# Shaping a minibinder for a Flavobacteriales peptidase C39 protein

A protein surface that mixes charged side chains, nonpolar patches and exposed backbone poses an awkward problem. A binder must cover the nonpolar parts while compensating the polar groups for the water it displaces. The site considered here, on a peptidase C39 domain-containing protein from Flavobacteriales, is such a surface, and its partner is a helical minibinder of 63 residues.

Target sequence: MIAQERSMSCVAACVRQYCKDLGISNILSEKKIFEIVGIKNLDEGLDELELLRILEDIFKDKEVIASNYFRNVGANFSEIAKDISKEGSWLASIHPLNGQKHAVIVDKIIENKVYIRDPWPIEGIGKGNGVEAIVNLDDFVYSWVKAGANKYKVK

Starting binder: QIPPKGSVEYVEYLKARAKEQLKEDNSDRAAIYFYALYKSLKNYFGYTDEEAEEFIKELKKEN

Predicted starting complex, target first:
């Protein structure tokens, strides 16, 4: 997992890794990714529409799938996340209970285990790679719904 | 050009983009614009959750 280079660049790091997963050999820098949406202050996070615009700019020749389930009252969000994951890896925004809003790649969900790639390096910014982690499904769904239950995928 | 976040012009941009997606029967993409609009109304224009939800509901009726 490509590590985020800045405290607020989790979205950009996820985009860089997702491009690598899809076979793009010339991966844009985080700075170039922020420039796509005209952001010069790299201490600001990228929001849900900025992520969409970045993906559309990079993947002009592919289908960018973006949706959310924010207003799906009474929905089984665990089953929705599992259904999304059956079609491969996807980008999710999350808001952990005691943390900042964040971005991760979800690779698969098996039973109550969510397999993610997290651009936050364990040793700190500028030290090593991001991580592969397994999180509890209920904890993931709570943080995902709190962030708007957004999904992003490129076909 | 995309207007700056927090401006009235940005709200109008989001409304137009959401309506465009609804006209193209792309409800998934429309949902992202509606969510961004909801957040803009609350974060920059002082809307409550209920006021922002009602704004979105009325906007959907126009289509």
């Amino acid at each position: 997992m490509i590590a985020q280079e800045r405290s607020m660049s989790c979205v950009a790091a996820c985009v860089r890794q997702y491009c690598k997963d899809l076979g793009i050999s010339n991966i844009l820098s985080e700075k170039k990714i922020f420039e796509i949406v005209g952001i010069k202050n790299l201490d600001e996070g990228l929001d849900e529409l900025e992520l969409l615009r970045i993906l559309e700019d990079i993947f002009k020749d592919k289908e960018v799938i973006a949706s959310n389930y924010f207003r799906n009252v009474g929905a089984n969000f665990s089953e929705i996340a599992k259904d999304i994951s059956k079609e491969g890896s996807w980008l999710a925004s999350i808001h952990p209970l005691n943390g900042q809003k964040h971005a991760v790649i979800v690779d698969k969900i098996i039973e109550n285990k969510v397999y993610i790639r997290d651009p936050w390096p364990i040793e700190g910014i500028g030290k090593g790679n991001g991580v592969e982690a397994i999180v509890n499904l209920d904890d993931f769904v709570y943080s995902w719904v709190k962030a708007g239950a957004n999904k992003y995928k490129v076909k | 050009q995309i207007p700056p976040k927090g401006s009235v012009e940005y709200v109008e941009y989001l409304k137009a983009r959401a309506k465009e997606q609804l006209k193209e029967d792309n409800s998934d993409r429309a949902a992202i614009y509606f969510y961004a609009l909801y957040k803009s109304l609350k974060n920059y224009f002082g809307y409550t959750d209920e006021e922002a939800e009602e704004f979105i509901k009325e906007l959907k009726k126009e289509n």

Every structure described here, and every gain, loss or tie, is computed rather than measured. Each trial makes one or more replacements in the baseline, the best design so far, and is compared with it. Replacements always refer to the binder, and target residues are identified as such.

## Trial 1: R29N

R29N weakens the modelled interaction. In the binder's second helix, R29 lies against target L52, forms a salt bridge with target E56 and hydrogen-bonds to the backbone of target V64. The variant cannot be placed reliably, so its contacts are unknown. Asparagine has no charge to offer the glutamate and is probably too short to reach the same partners. R29 stays.

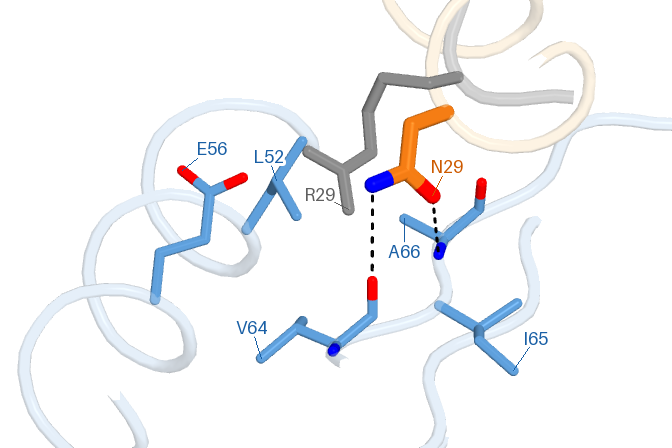
R29N beside target L52, E56 and V64, with the old side chain in gray, the new one in orange and target residues in blue. Here and below, any dashes link polar atoms that lie close in one sampled model; the text counts only contacts that most of the models share.

## Trial 2: L14I/Y35D/E53R

L14I/Y35D/E53R scores below the baseline and is dropped. Before the change, L14 grazes target L49, Y35 nestles among target E48, N68, F70 and G148, and E53 pairs with target R71. No dependable pose emerges afterwards. Aspartate could bring negative charge near target E48, and the new arginine could repel target R71, but the effects cannot be separated.

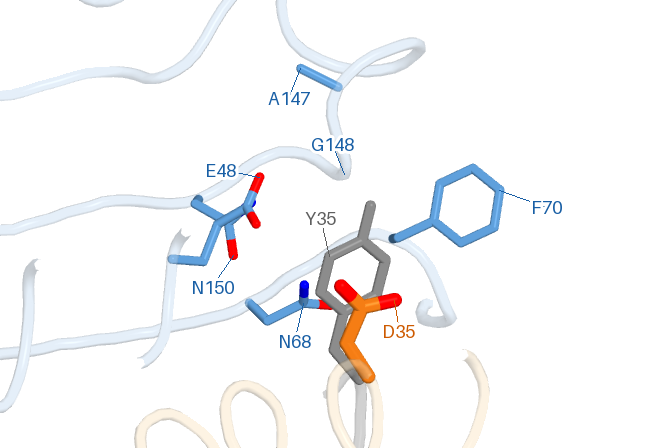
Y35D among target E48, N68, F70, A147 and G148.

## Trial 3: I2V/K5E/R29F

With I2V/K5E/R29F, the design is less likely to bind, by the model, and the baseline stands. In the binder's opening loop, I2 rests on target R53 while K5 forms salt bridges with target D47 and E50. The variant's placement is uncertain, but electrostatics offers a plausible explanation: K5E faces acids with another acid, and R29F removes the positive partner of target E56.

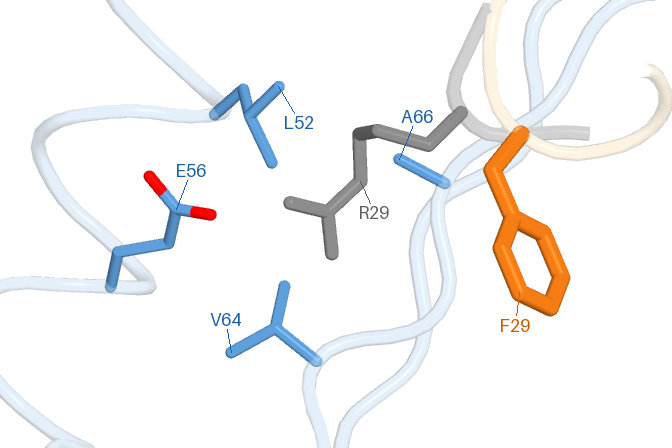
R29F, laid onto the earlier design's pose, near target L52, E56, V64 and A66.

## Trial 4: K5I/L14M

The modelled interaction gets weaker with K5I/L14M, so neither replacement is kept. Isoleucine cannot reproduce the salt bridges from K5 to target D47 and E50, which may explain the decline. Whether methionine improves on the faint contact between L14 and target L49 is unknown, because the model finds no convincing arrangement.

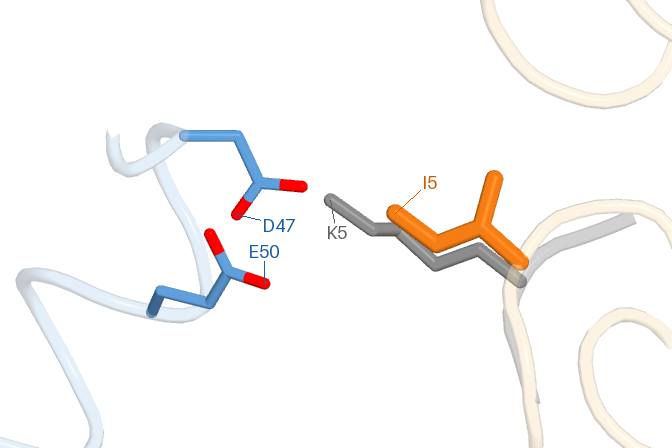
K5I, superimposed on the earlier design's pose, beside target D47 and E50.

## Trial 5: Y10R/R29K

Y10R/R29K scores above the starting design and becomes the baseline. In the first helix, Y10 only brushes target L49, whereas R10 forms salt bridges with target D47 and E50. K29 preserves the links to target E56 and V64, gives up packing against target L52, and adds a hydrogen bond between its own backbone and that of target A66.

Other contacts shift too. I2 gains packing against target V37, L49 and E50, while K5 loses its salt bridge to target D47 and K39 its bridge to target E48. Placing a positive charge beside the acidic pair is an attractive explanation, although this trial alone cannot divide the credit.

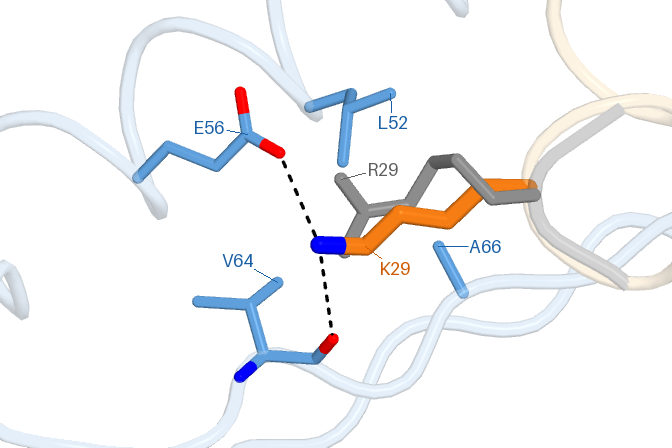
R29K with target L52, E56, V64 and A66.

## Trial 6: K5N/R17D/Y38I

K5N/R17D/Y38I makes the modelled interaction much weaker and is discarded. In the baseline, K5 pairs with target E44 and E50 and hydrogen-bonds to the backbone of target G45. R17 sits near the like charge of target R53, and Y38 leans on target F70 and R71. The variant has no trustworthy pose. Any relief of repulsion at position 17 may be outweighed by losing the lysine's charge or the tyrosine's packing.

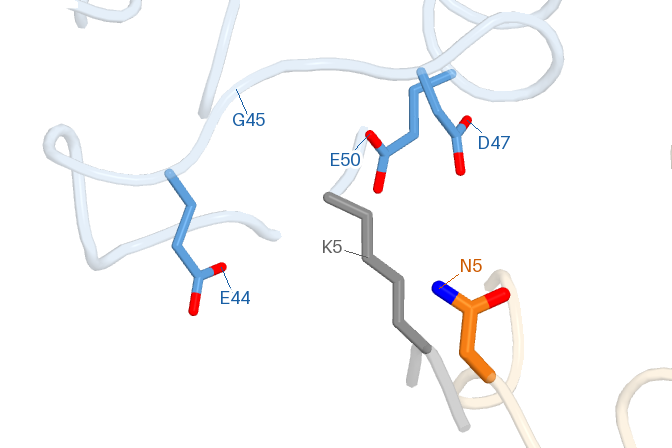
K5N near target E44, G45, D47 and E50.

## Trial 7: E53D

E53D scores about level with the baseline, which retains E53. From the third helix, the shorter aspartate still makes a salt bridge with target R71, though it no longer packs against that side chain. This suggests that the extra packing contributes little.

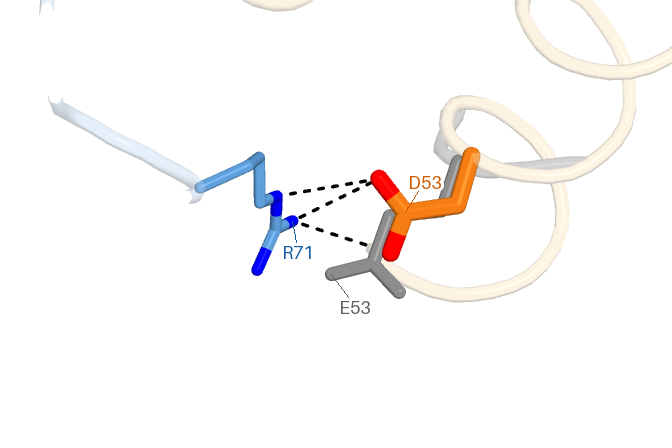
E53D next to target R71.

## Trial 8: R10P/R17K/K39E

By the model, R10P/R17K/K39E is far less likely to bind, and it is set aside. With no reliable pose, the reasons are inferences. Proline removes the charge that R10 offers target D47 and E50, and its lack of a backbone NH can disturb a helix. K39E puts an acid where lysine lightly touches target E48, while R17K conserves the positive charge near target R53.

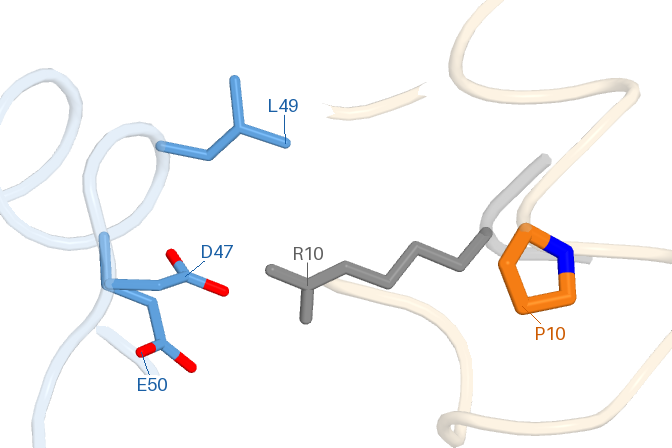
R10P with target D47, L49 and E50.

## Trial 9: L14T

L14T strengthens the modelled interaction and is carried forward. Both leucine and threonine pack against target L49 from the first helix, but now A36, in the second helix, does so too. The smaller side chain may let the helices settle more closely around this target leucine. A replacement can thus alter contacts well beyond its own position.

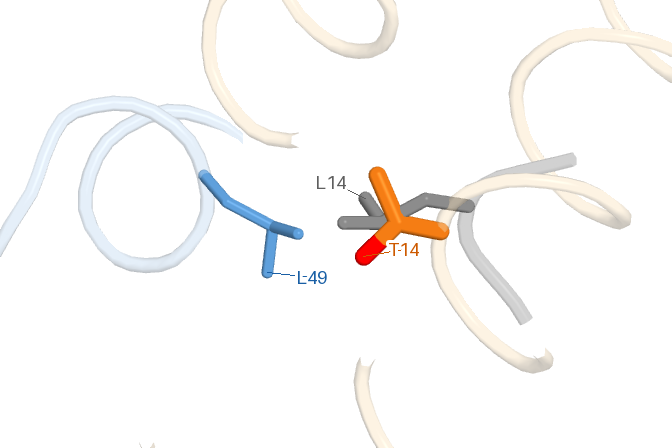
L14T against target L49.

## Trial 10: I32L/A36G/A52R

I32L/A36G/A52R leaves the modelled interaction essentially unchanged and is not adopted. L32 keeps isoleucine's contacts with target E48, L52, S67, N68, N150 and Y152, but misses target A66. G36 only skims target E48 and L49, where alanine packs, and binder position 52 has no lasting contact in either form.

Elsewhere, K39 gains a salt bridge with target E48, while Y13 loses a hydrogen bond to target R53. The tie may reflect gains and losses cancelling.

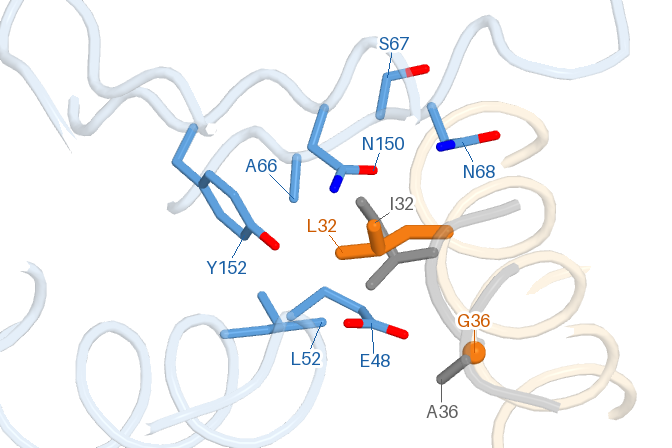
I32L/A36G with target E48, L52, A66, S67, N68, N150 and Y152.

## Trial 11: R10L

R10L scores below the baseline. The salt bridges with target D47 and E50 disappear, and leucine makes only glancing contact with target L49. K39 picks up a bridge to target E48, apparently without making up the difference. Because this replacement is made alone, it supports the idea that arginine contributes to the gain in trial 5. R10 is retained.

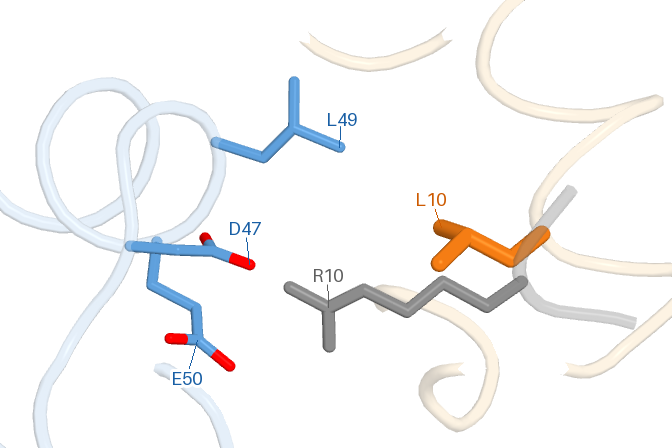
R10L beside target D47, L49 and E50.

## Trial 12: Y35K

Y35K makes binding less likely, by the model, so tyrosine stays. Lysine still touches target N68 and F70 and hydrogen-bonds to the backbone of target A147, and it adds a hydrogen bond to target N150. However, packing against target E48 and G148 is lost, and nearby A31 and I32 no longer pack against target N68. A broad aromatic ring seems to fill this space better than a flexible chain, even one with additional polar contacts.

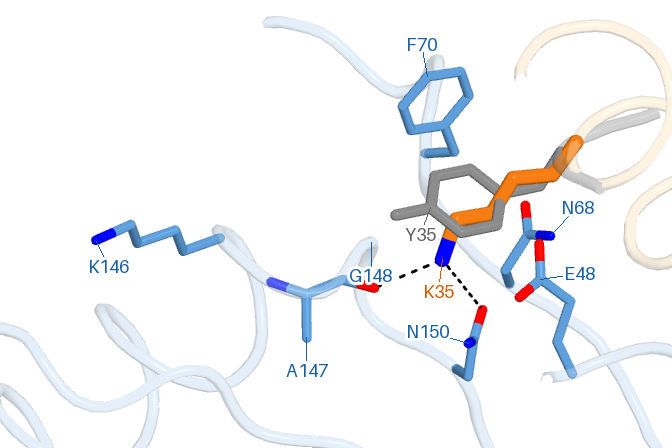
Y35K among target E48, N68, F70, A147, G148 and N150.

## Trial 13: A31S

With A31S the modelled interaction gets stronger, and serine joins the baseline. It maintains alanine's packing against target N68 and adds a hydrogen bond to that residue's backbone. The likely advantage is that a small hydroxyl group can satisfy a polar group on the target strand without crowding the existing fit.

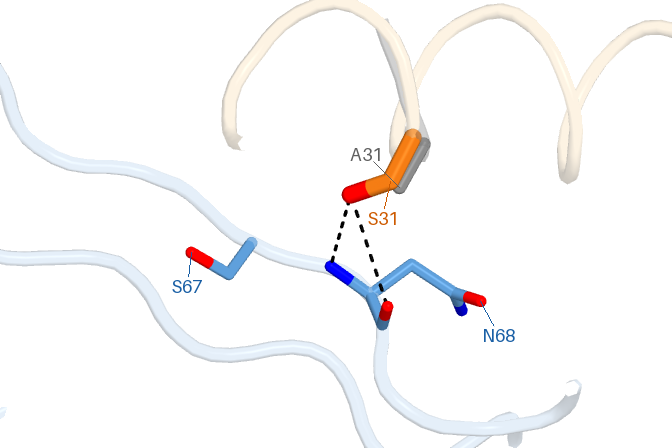
A31S alongside target S67 and N68.

## Trial 14: K29E

K29E scores far below the baseline and is rejected. K29 rests on target L52 and V64, pairs with target E56 and shares a backbone hydrogen bond with target A66. E29 does none of this and merely grazes target N72, while Y13 also loses its hydrogen bond to target R53. Repulsion from target E56 plausibly pushes the binder into a different arrangement. Together with R29N, this argues for a long, positive side chain here.

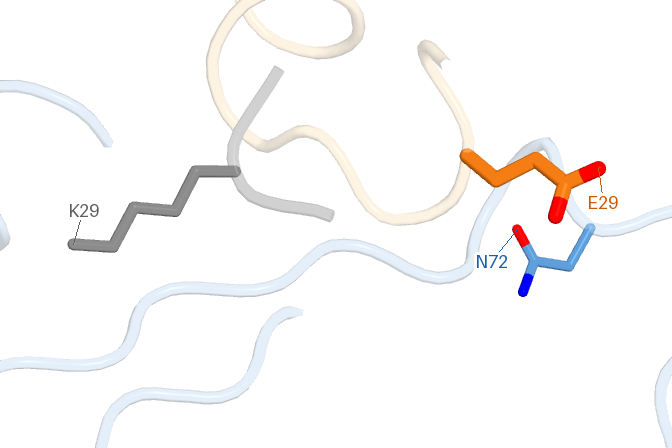
K29E near target N72, with the old binder laid onto the new pose.

## Trial 15: I2F/Y38G/F55V

I2F/Y38G/F55V is more likely to bind, by the model, and all three replacements enter the baseline. F2 retains contact with target V37, L49 and R53 and extends to target E50. G38 gives up tyrosine's packing against target F70 and scarcely reaches target R71. Position 55 has no persistent target contact before or after.

Meanwhile, K39 gains a salt bridge with target E48, and R17 is no longer close to the like charge of target R53. Broader coverage by phenylalanine and better charge pairing could both help, but no single replacement can be credited.

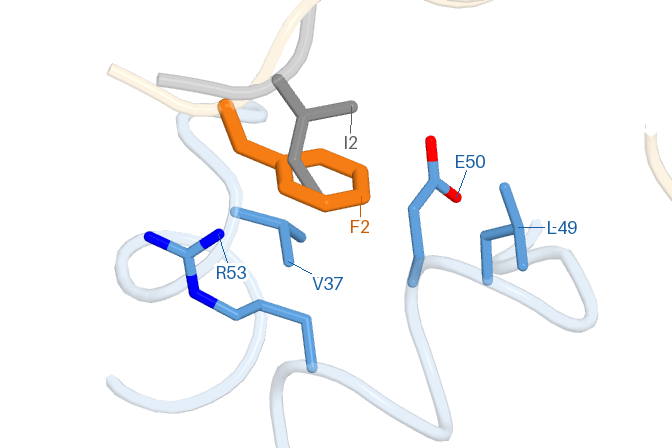
I2F against target V37, L49, E50 and R53.

## Trial 16: R10E

The modelled interaction weakens with R10E, and the baseline is unchanged. Glutamate packs against target L49, but it exchanges the salt bridges to target D47 and E50 for a like-charge encounter with the aspartate. T14 also loses its packing against target L49. As with R10L, the simplest reading is that this acidic patch favors a positive partner.

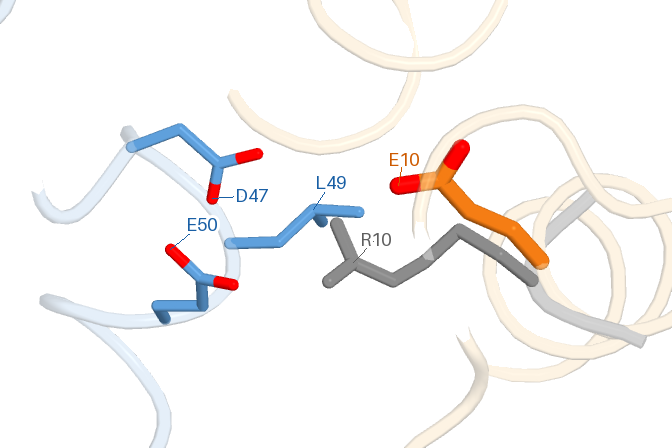
R10E near target D47, L49 and E50.

## Trial 17: D28V/Y35Q

D28V/Y35Q scores far below the baseline and is not kept. V28 still touches target S67 but lacks aspartate's hydrogen bond to it. Q35 hydrogen-bonds to target N150 and the backbone of target G148, yet loses the bond to target A147 and packs only against target N68. K29 also loses its backbone bond to target A66. The result fits a preference for the ring at position 35, although D28V may share responsibility.

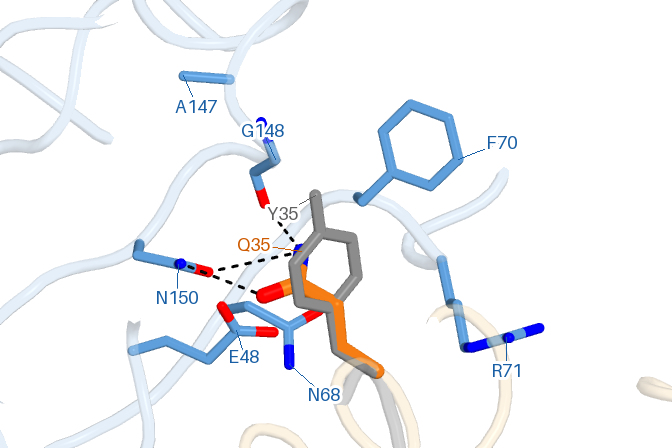
Y35Q among target E48, N68, F70, A147, G148 and N150.

## The final design

The best design is the baseline established in trial 15. It carries I2F/Y10R/L14T/R29K/A31S/Y38G/F55V, scores far above the start and has a confidently predicted interface.

Final binder: QFPPKGSVERVEYTKARAKEQLKEDNSDKASIYFYALGKSLKNYFGYTDEEAEEVIKELKKEN

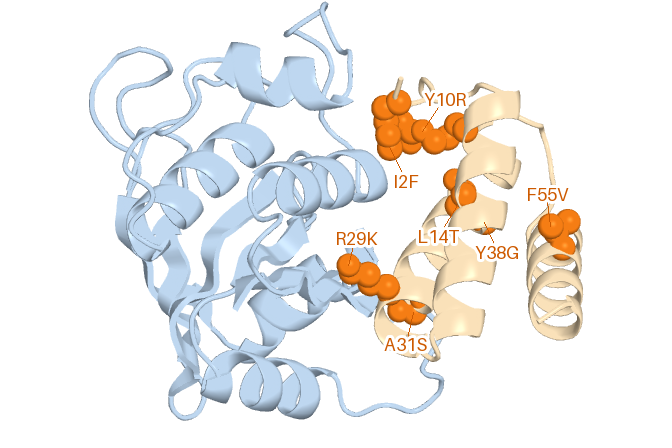
The whole final complex, with the target in pale blue, the binder in pale orange and side chains that differ from the start as orange spheres.

## What this target wants from a binder

The predictions favor positive side chains facing the target's acids. The clearest cases are arginine at position 10, beside target D47 and E50, and lysine or arginine at position 29, beside target E56. K5 appears to play a similar part near target E44 and E50, though it is never replaced alone. Opposite target R71, either glutamate or aspartate serves at binder position 53.

Along the second helix, the predictions favor close packing combined with hydrogen bonds to the target's backbone. That means serine at position 31 against target N68, a branched nonpolar residue at position 32, and tyrosine at position 35 by target F70 and A147. Around target L49, threonine is preferred to leucine at position 14, with F2, Y33 and A36 completing the modelled packing. A large side chain at position 38 appears dispensable, at least alongside F2 and V55.

The changes to avoid, by the model, are removing or reversing the positive charge at positions 10 and 29, and trading the ring at position 35 for a flexible polar side chain, even one that makes new hydrogen bonds.